# Side-chain replacements in an antibody Fv against a DUF7768 domain-containing protein

The surface covered by this antibody Fv was a mostly helical face of a DUF7768 domain-containing protein, where hydrophobic side chains lay among arginines, polar residues and a glutamate. Nothing was measured experimentally; all structures and binding effects were computational predictions.

Target: MVIESPFAGDIAKNTAYARDAMRDSLDRGEAPFASHLLYPQVLDDGNSRERMQGMSAGFVWGQHAELVAVYCDLGVSEGMRVGIRAAEQNGVTVEYRDLGGSGAWLDRWQRGRA

Starting design: VH: QVQLQESGPGLVKPSETLSLTCTVSGFSMSDYDLHWVRQAPGKGLEWLGVIYRDGKIDYNTPFTSRLTISVDTSKNQFSLKLSSVTAADTAVYYCARINDEDPEHWGQGTLVTVSS VL: EIVLTQSPDFQSVTPKEKVTITCRASQSVLMLLHWYQQKPDQSPKLLIKHTYLPESGIPSRFSGSGSGTDFTLTINSLEAEDAATYYCQQTYSKVVTFGQGTKLEIK

Predicted complex (target, then binder):
């Protein structure tokens, strides 16, 4: 199964969020994949072409997954919407999740950095 | 409002250097990838190159020895220089800005004719 | 270089009909395949990005599909204003390429 979460913007925040989403998925007994946590290890996320290459690879993983889980605490970016559309057009189940909702994750993350 | 406008000489002699400037307004160039594309009369689109927002540059393969793309942020301009031109370089030249989030914008294009 | 081959090169179509344009890449471009519309004496206009996602303001009759090497642009109910040349573009490689174009005319 594939995790959708924000790609662009605050890399530290988005990486921390993706890690927490992956932990939530593992706690549910799932086998998650998060392109956002993999491809920046080999691609320069600061370069647009390389970032889009990693994102596009993630969308292809989502086309073949049994489930795409969208973690929404930080909103739904345009890149996430592409992944959702690709999953839907290929008959892949899309599930929307949060890590507490109502800004709770962001509040905890901000307090933890103080 | 976002604007891009190509400017430069409409006529260039063979073997000389074609120089174009794209003047921009309504956005910060540092937030976008900046592209040059051309189209010979009656023909398809041909990508020339890009300067990414991280400062890296990629050129289309046939142009790597003749093409230079540069940015002057203080003037809100980015430029194209194509050396050793021939009649095959006659085209409408477009500049464009692109990123992941915002609508793509193109200039109106400027025709450059290479002729004696 | 990744070569994009469009089909057909030209099509004359009746309003309100469904039109399908294909683009085949010489190697996989994942989903980094985009569609442009160009009317005479105008700049190209992005229609569909990343295979599926319409640009802001694009009518819902335009849709894209595919992945890897085979891609399709569909116009579900052609309107007279859709008479134009259509290009596919890949941005997977360092060298961006366009298809040769498909010209649509209205009967």
């Amino acid at each position: 199964m594939v995790i959708e979460s924000p790609f662009a913007g605050d890399i530290a925040k988005n990486t921390a969020y993706a890690r927490d989403a992956m932990r939530d998925s593992l706690d549910r007994g799932e086998a998650p994949f998060a392109s956002h946590l993999l491809y920046p290890q080999v691609l320069d996320d600061g370069n647009s072409r390389e970032r889009m290459q990693g994102m596009s690879a993630g969308f292809v993983w989502g086309q073949h997954a049994e489930l795409v889980a969208v973690y929404c605490d930080l909103g739904v970016s345009e890149g996430m919407r592409v992944g959702i559309r690709a999953a839907e057009q290929n008959g892949v189940t899309v599930e929307y999740r949060d890590l507490g909702g109502s800004g709770a994750w962001l509040d905890r993350w901000q307090r933890g950095r103080a | 409002q976002v604007q891009l406008q190509e400017s430069g000489p409409g006529l260039v002699k063979p073997s000389e250097t074609l120089s174009l400037t794209c003047t921009v307004s309504g956005f910060s160039m540092s937030d976008y990838d900046l592209h040059w594309v051309r189209q010979a009369p009656g023909k398809g689109l041909e990508w020339l190159g890009v300067i990414y927002r991280d400062g890296k540059i990629d050129y289309n393969t046939p142009f790597t020895s003749r093409l230079t793309i540069s940015v002057d942020t203080s003037k809100n301009q980015f430029s194209l220089k194509l050396s050793s031109v021939t009649a095959a370089d006659t085209a409408v030249y477009y500049c464009a800005r692109i990123n992941d989030e915002d609508p793509e914008h193109w200039g109106q294009g400027t025709l450059v004719t290479v002729s004696s | 270089e990744i070569v994009l081959t469009q089909s057909p090169d030209f099509q004359s179509v009746t309003p309100k009909e469904k039109v399908t344009i294909t683009c085949r890449a010489s190697q996989s471009v994942l989903m980094l395949l985009h569609w442009y519309q160009q009317k005479p004496d105008q700049s190209p206009k992005l229609l569909i990005k990343h295979t599926y996602l319409p640009e802001s303001g694009i009518p819902s009759r335009f849709s894209g599909s595919g992945s890897g090497t085979d891609f399709t642009l569909t116009i579900n109910s052609l309107e007279a204003e859709d008479a134009a040349t259509y290009y596919c573009q890949q941005t997977y490689s360092k060298v961006v390429t366009f298809g040769q174009g498909t010209k649509l005319e209205i009967k």

Numbering runs sequentially along each chain, not by an antibody scheme. Binder residues are marked heavy or light; all others are the target's. Each round began from the running best.

## Round 1: heavy R53→E / light L30→Q

When heavy R53→E / light L30→Q was introduced, predicted binding improved. In CDR-H2, a like-charge encounter with target R51 became a salt bridge. In CDR-L1, glutamine retained leucine's packing against S56 and V60 and added a hydrogen bond to S56. Either could have helped, although heavy K56 lost its salt bridge to D44. Both were carried forward.

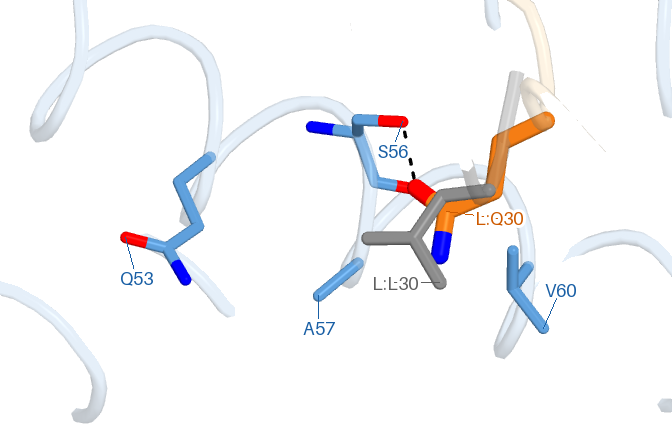
Light L30→Q (old side chain gray, new orange) beside target Q53, S56, A57 and V60 (blue). Here and below, any dashes link polar atoms that lie close in one sampled model; only those that persist from model to model count as bonds in the text.

## Round 2: light L53→S / light Y92→R

With light L53→S / light Y92→R present, the modelled hold loosened sharply. Serine traded leucine's packing on E78 and V82 for a hydrogen bond to E78, whose salt bridge with light K49 disappeared. In CDR-L3, arginine only grazed R49, losing a backbone hydrogen bond. Neither was kept.

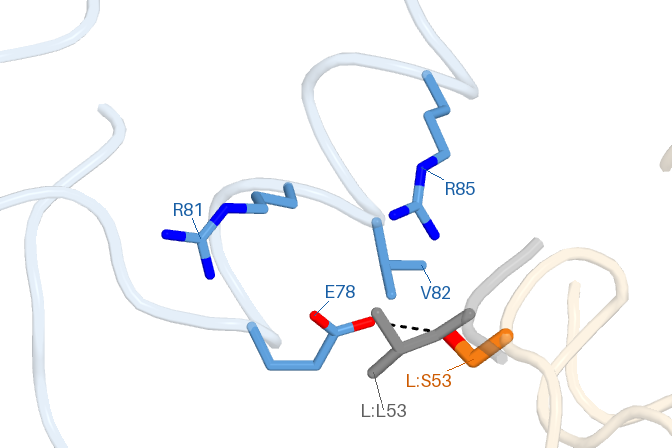
Light L53→S beside target E78, R81, V82 and R85.

## Round 3: light L53→Y / light Y92→D

Variant light L53→Y / light Y92→D showed a large loss in predicted affinity and was dropped. It could not be placed reliably, so the fate of the earlier contacts with E78, V82 and R49 was unknown.

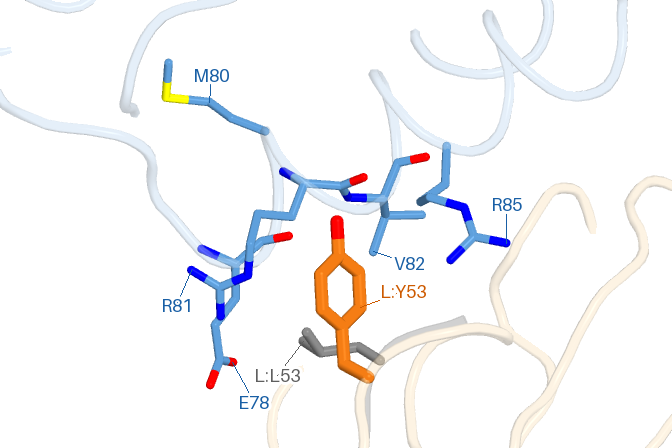
Light L53→Y, overlaid on the earlier pose, near target E78, V82 and R85.

## Round 4: heavy Y52→M / heavy D100→E

The heavy Y52→M / heavy D100→E replacements compromised predicted affinity. Methionine lost tyrosine's packing on R49. In CDR-H3, the longer glutamate met S48 and R49 instead of bridging to R51, a role heavy E101 assumed. The pose shifted, hydrogen bonds from heavy D33 and heavy D54 were lost, and the pair was discarded.

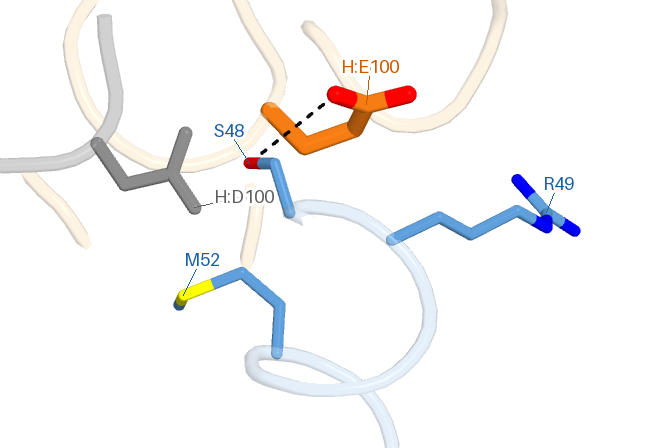
Heavy D100→E near target S48, R49 and M52, with the old binder overlaid on the new pose.

## Round 5: heavy D58→V / light Y52→I / light T91→D

Swapping in heavy D58→V / light Y52→I / light T91→D left a weaker predicted binder. Isoleucine kept contact with V82 and R85 but not A86 or Q89. The other replacements removed glancing contacts with R49, and light Q30 lost its bond to S56. None was kept.

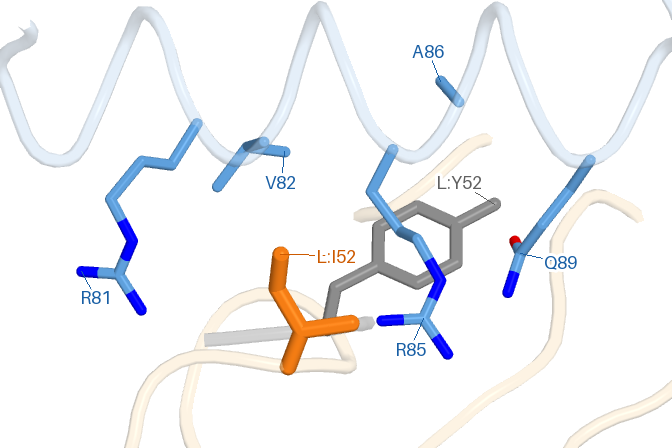
Light Y52→I beside target V82, R85, A86 and Q89.

## Round 6: light M31→D / light K49→N / light H50→Y

When light M31→D / light K49→N / light H50→Y was introduced, predicted binding declined steeply, and the set was rejected. No reliable pose emerged. Plausible costs included placing a charge where methionine had packed against F59 and A86, removing the E78 salt bridge, and crowding M52 and V82.

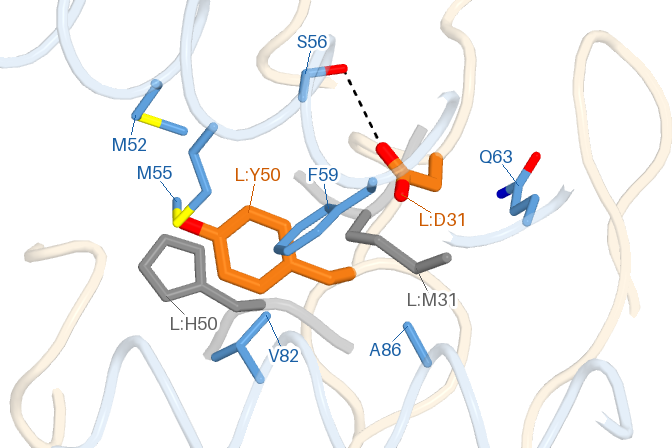
Light M31→D / light H50→Y near target M52, F59, V82 and A86.

## Round 7: light Y52→V

With light Y52→V present, the modelled hold tightened, giving a new running best. This CDR-L2 valine kept V82 and R85 while releasing A86 and Q89, and the light G64 backbone gained a hydrogen bond to Q89. Perhaps the smaller side chain let the framework approach. Isoleucine had packed similarly, but its effect was mixed with two other replacements.

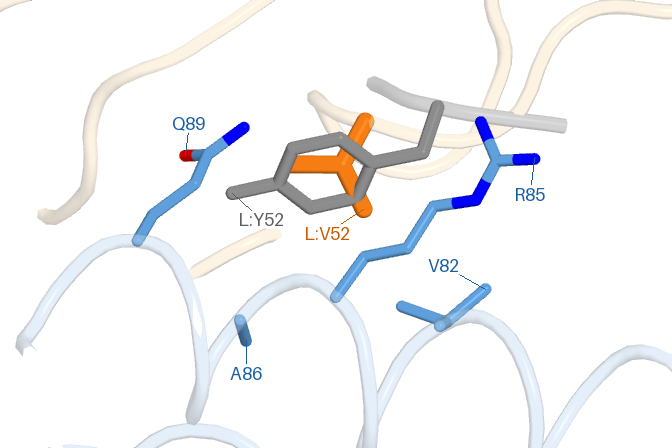
Light Y52→V beside target V82, R85, A86 and Q89.

## Round 8: light L53→W / light Y92→H

Variant light L53→W / light Y92→H lost predicted affinity and was set aside. Tryptophan added R81 packing and an E78 hydrogen bond, and histidine's backbone bonded to R49. Light S67 lost a bond to Q63, but the contacts did not clearly explain the decline.

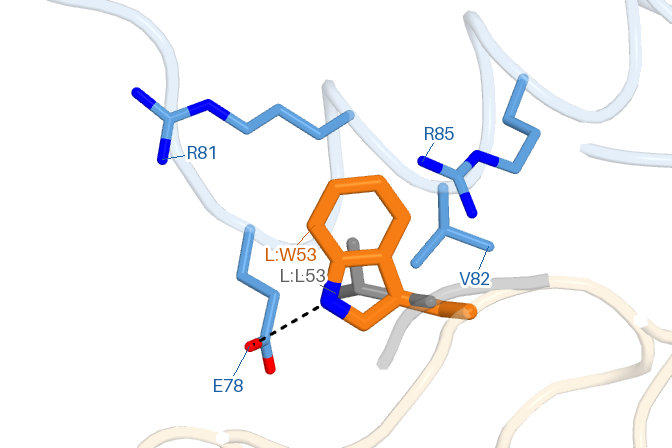
Light L53→W beside target E78, R81, V82 and R85.

## Round 9: heavy D54→Q / light M31→Y / light K94→E

The heavy D54→Q / light M31→Y / light K94→E replacements boosted predicted affinity. Glutamine removed a negative charge near target D44, while glutamate formed a salt bridge with R49, which lysine had only rested against. Tyrosine preserved methionine's S56 and F59 contacts, added packing against V60, Q63 and A86, and hydrogen-bonded to Q63 and N90. All three entered the running best.

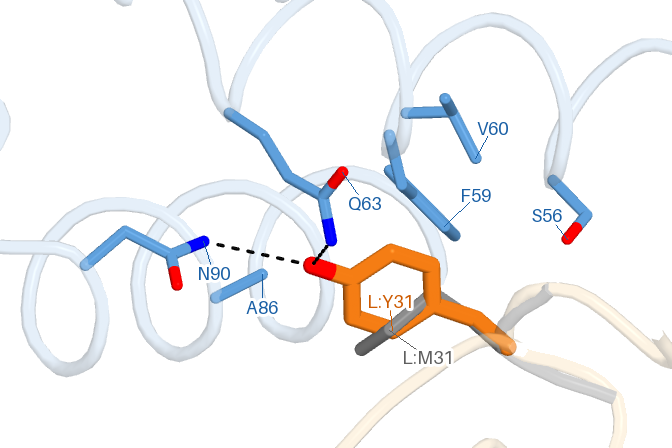
Light M31→Y among target F59, V60, Q63, A86 and N90.

## Round 10: light Q30→V / light V52→K

Swapping in light Q30→V / light V52→K left a much weaker predicted binder, with no dependable pose. Valine could not supply glutamine's side-chain hydrogen bonding near S56 and A57, and lysine may have been repelled by R85. Neither was retained.

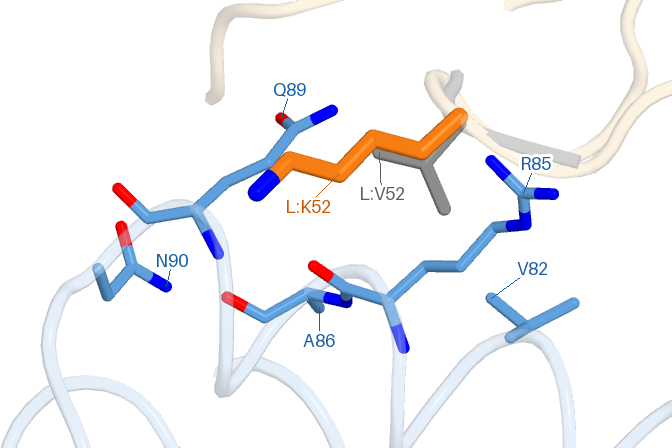
Light V52→K, overlaid on the earlier pose, near target V82, R85 and Q89.

## Round 11: heavy D100→H / light E94→A

When heavy D100→H / light E94→A was introduced, predicted binding declined. Both positions lost salt bridges, to R51 and R49 respectively: histidine merely brushed E78, and alanine kept only packing. Heavy E101 picked up R51, apparently without compensating fully. The acidic residues stayed.

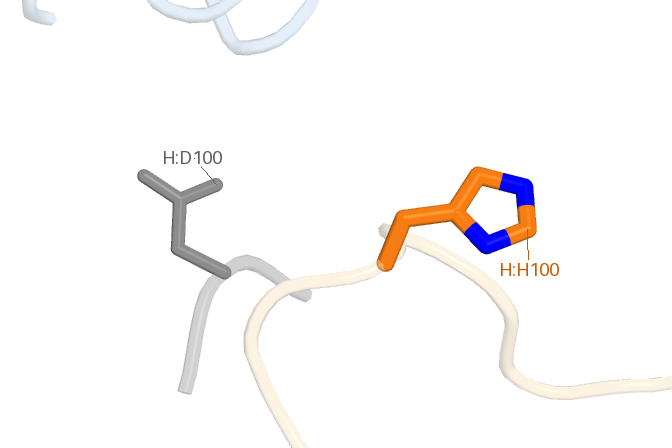
Heavy D100→H, with the old binder overlaid on the new pose and no target residue close enough to draw.

## Round 12: light Y31→M

With light Y31→M present, the modelled hold loosened. Methionine kept the S56 backbone bond and F59 packing but lost V60, Q63, A86 and N90. This single reversal isolated a contribution from tyrosine, which remained in place.

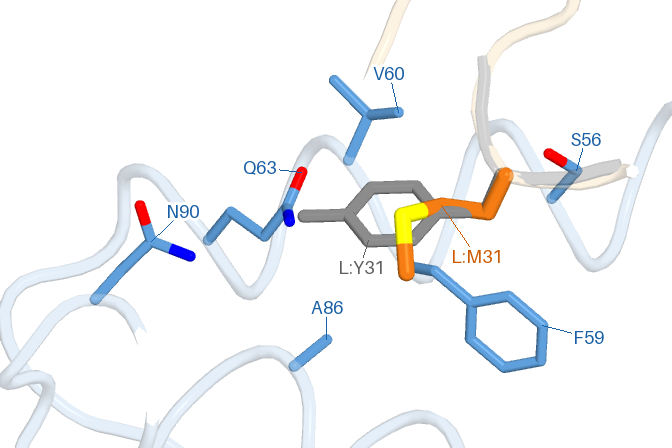
Light Y31→M among target F59, V60, Q63, A86 and N90.

## Round 13: light Q30→M / light Y31→T

Variant light Q30→M / light Y31→T suffered a large loss in predicted affinity and was dropped. Methionine lay against S56 and A57 without glutamine's hydrogen bonds. Threonine bonded to S56 but seemed too short to cover the patch around F59 and A86.

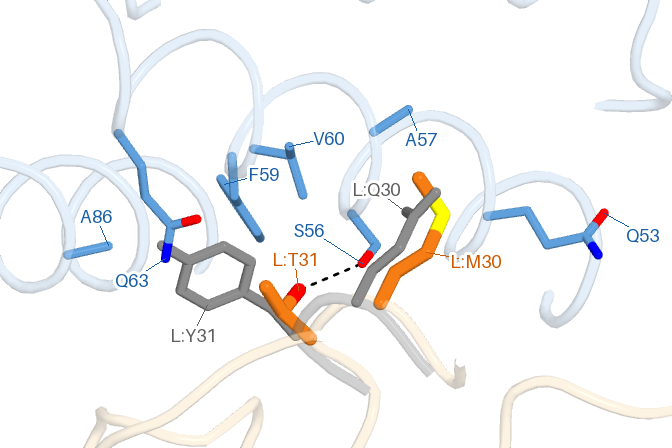
Light Q30→M / light Y31→T near target S56, A57, F59 and A86.

## Round 14: heavy Q54→N / light Y31→M / light P54→L

The heavy Q54→N / light Y31→M / light P54→L replacements severely compromised predicted affinity and were rejected. Tyrosine's extra contacts vanished again, leucine lost proline's contact with R85, and asparagine gained a bond to the G46 backbone. The decline exceeded that for methionine alone, suggesting a further cost from one or both companions.

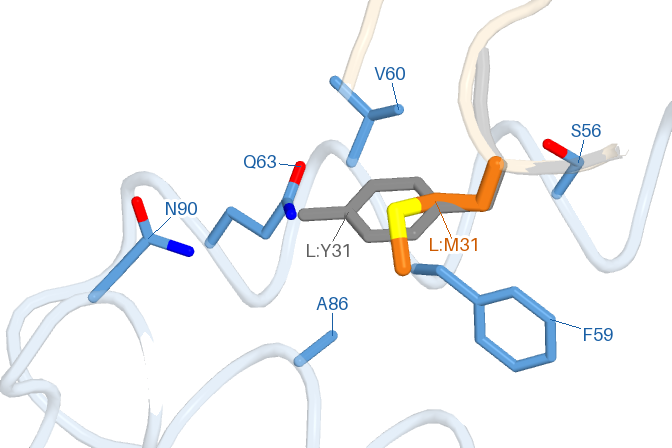
Light Y31→M beside target S56, F59, Q63 and N90.

## Round 15: light Q30→L / light L32→Y

Swapping in light Q30→L / light L32→Y left a far weaker predicted binder whose placement was uncertain. Leucine lacked glutamine's amide, and tyrosine may have been too bulky where light L32 had met M52 and S56. Neither was kept.

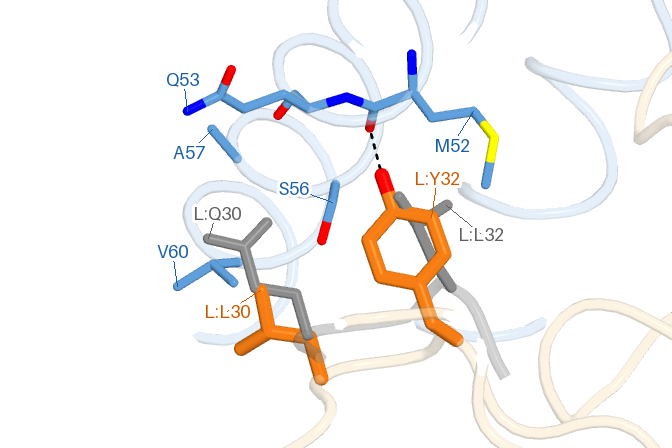
Light Q30→L / light L32→Y near target M52, S56, A57 and V60.

## Round 16: light P54→A

When light P54→A was introduced, predicted binding held about steady. Alanine gave up proline's packing on R85, suggesting that this contact mattered little and could not alone explain round 14's extra loss. The running best kept proline.

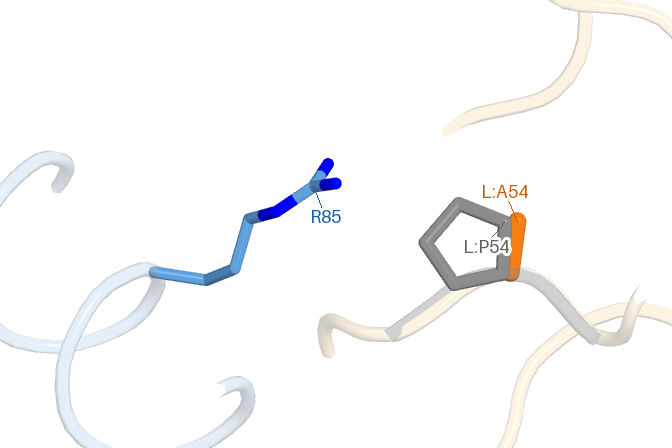
Light P54→A beside target R85.

## Round 17: light Q30→L / light Y31→F / light E94→K

With light Q30→L / light Y31→F / light E94→K present, the modelled hold loosened. Packing at these positions survived, but leucine lost the bonds to S56 and A57, phenylalanine lost those to Q63 and N90, and lysine set a positive charge beside R49. Polar complementarity therefore seemed to matter, and the set was discarded.

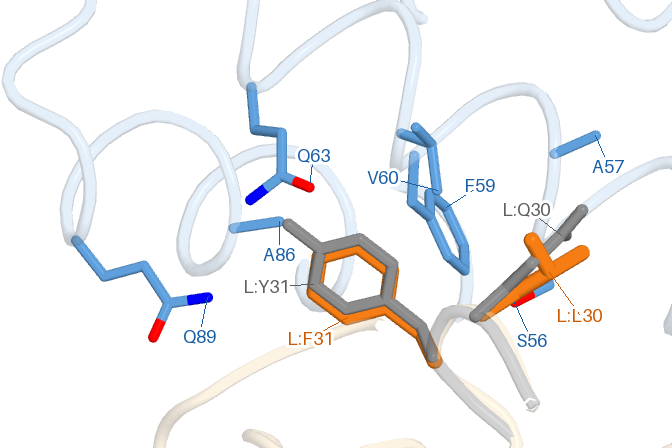
Light Q30→L / light Y31→F near target S56, F59, V60 and Q63.

## Round 18: light Y92→L

Variant light Y92→L showed essentially no change in predicted affinity. Leucine kept the backbone bond to R49 but lost the hydrogen bond and packing with Q53, which thus appeared dispensable. Tyrosine stayed.

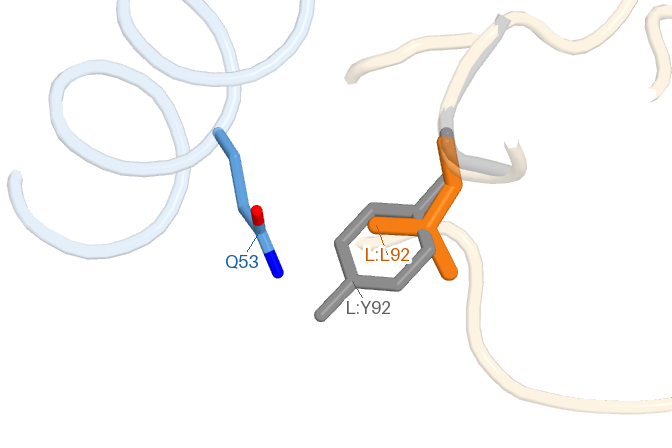
Light Y92→L beside target Q53.

## The best design

The round 9 design was best overall, with a confidently modelled interface and far better predicted binding than the start. It carried heavy R53→E / heavy D54→Q / light L30→Q / light M31→Y / light Y52→V / light K94→E.

Final design: VH: QVQLQESGPGLVKPSETLSLTCTVSGFSMSDYDLHWVRQAPGKGLEWLGVIYEQGKIDYNTPFTSRLTISVDTSKNQFSLKLSSVTAADTAVYYCARINDEDPEHWGQGTLVTVSS VL: EIVLTQSPDFQSVTPKEKVTITCRASQSVQYLLHWYQQKPDQSPKLLIKHTVLPESGIPSRFSGSGSGTDFTLTINSLEAEDAATYYCQQTYSEVVTFGQGTKLEIK

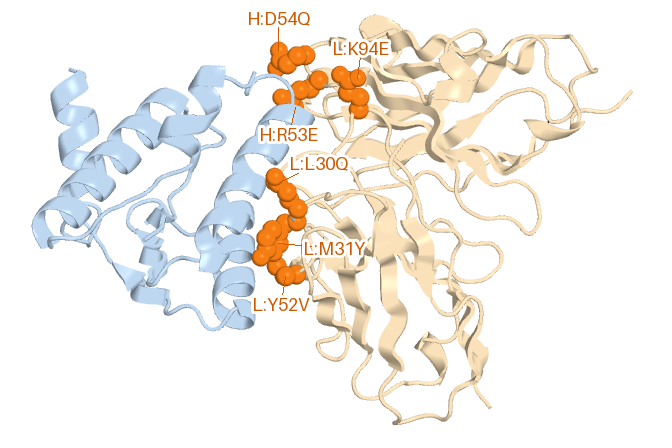
The final complex, with the target pale blue, the binder pale orange and side chains differing from the start as orange spheres.

## What this target wants from a binder

The predictions favored a CDR-L1 that combined packing with hydrogen bonds. Light Y31 had the clearest support, lying against F59, V60 and A86 while bonding to Q63 and N90. Beside it, light Q30 bonded to S56 and A57, and light L32 covered M52. Around target V82, modest aliphatic side chains were favored, namely light V52 and light L53.

They also favored opposite charges: heavy D100 for R51, light E94 for R49 and light K49 for E78, although these were changed only in combinations. The early salt bridge from heavy E53 was absent from the final model. Light positions 54 and 92 tolerated alanine and leucine, respectively.

The changes to avoid, by these predictions, were shrinking light Y31, stripping hydrogen-bonding groups from CDR-L1 and removing those salt bridges. Less certainly, so were aromatic bulk at light 32 or light 53 and positive charge beside the target's arginines.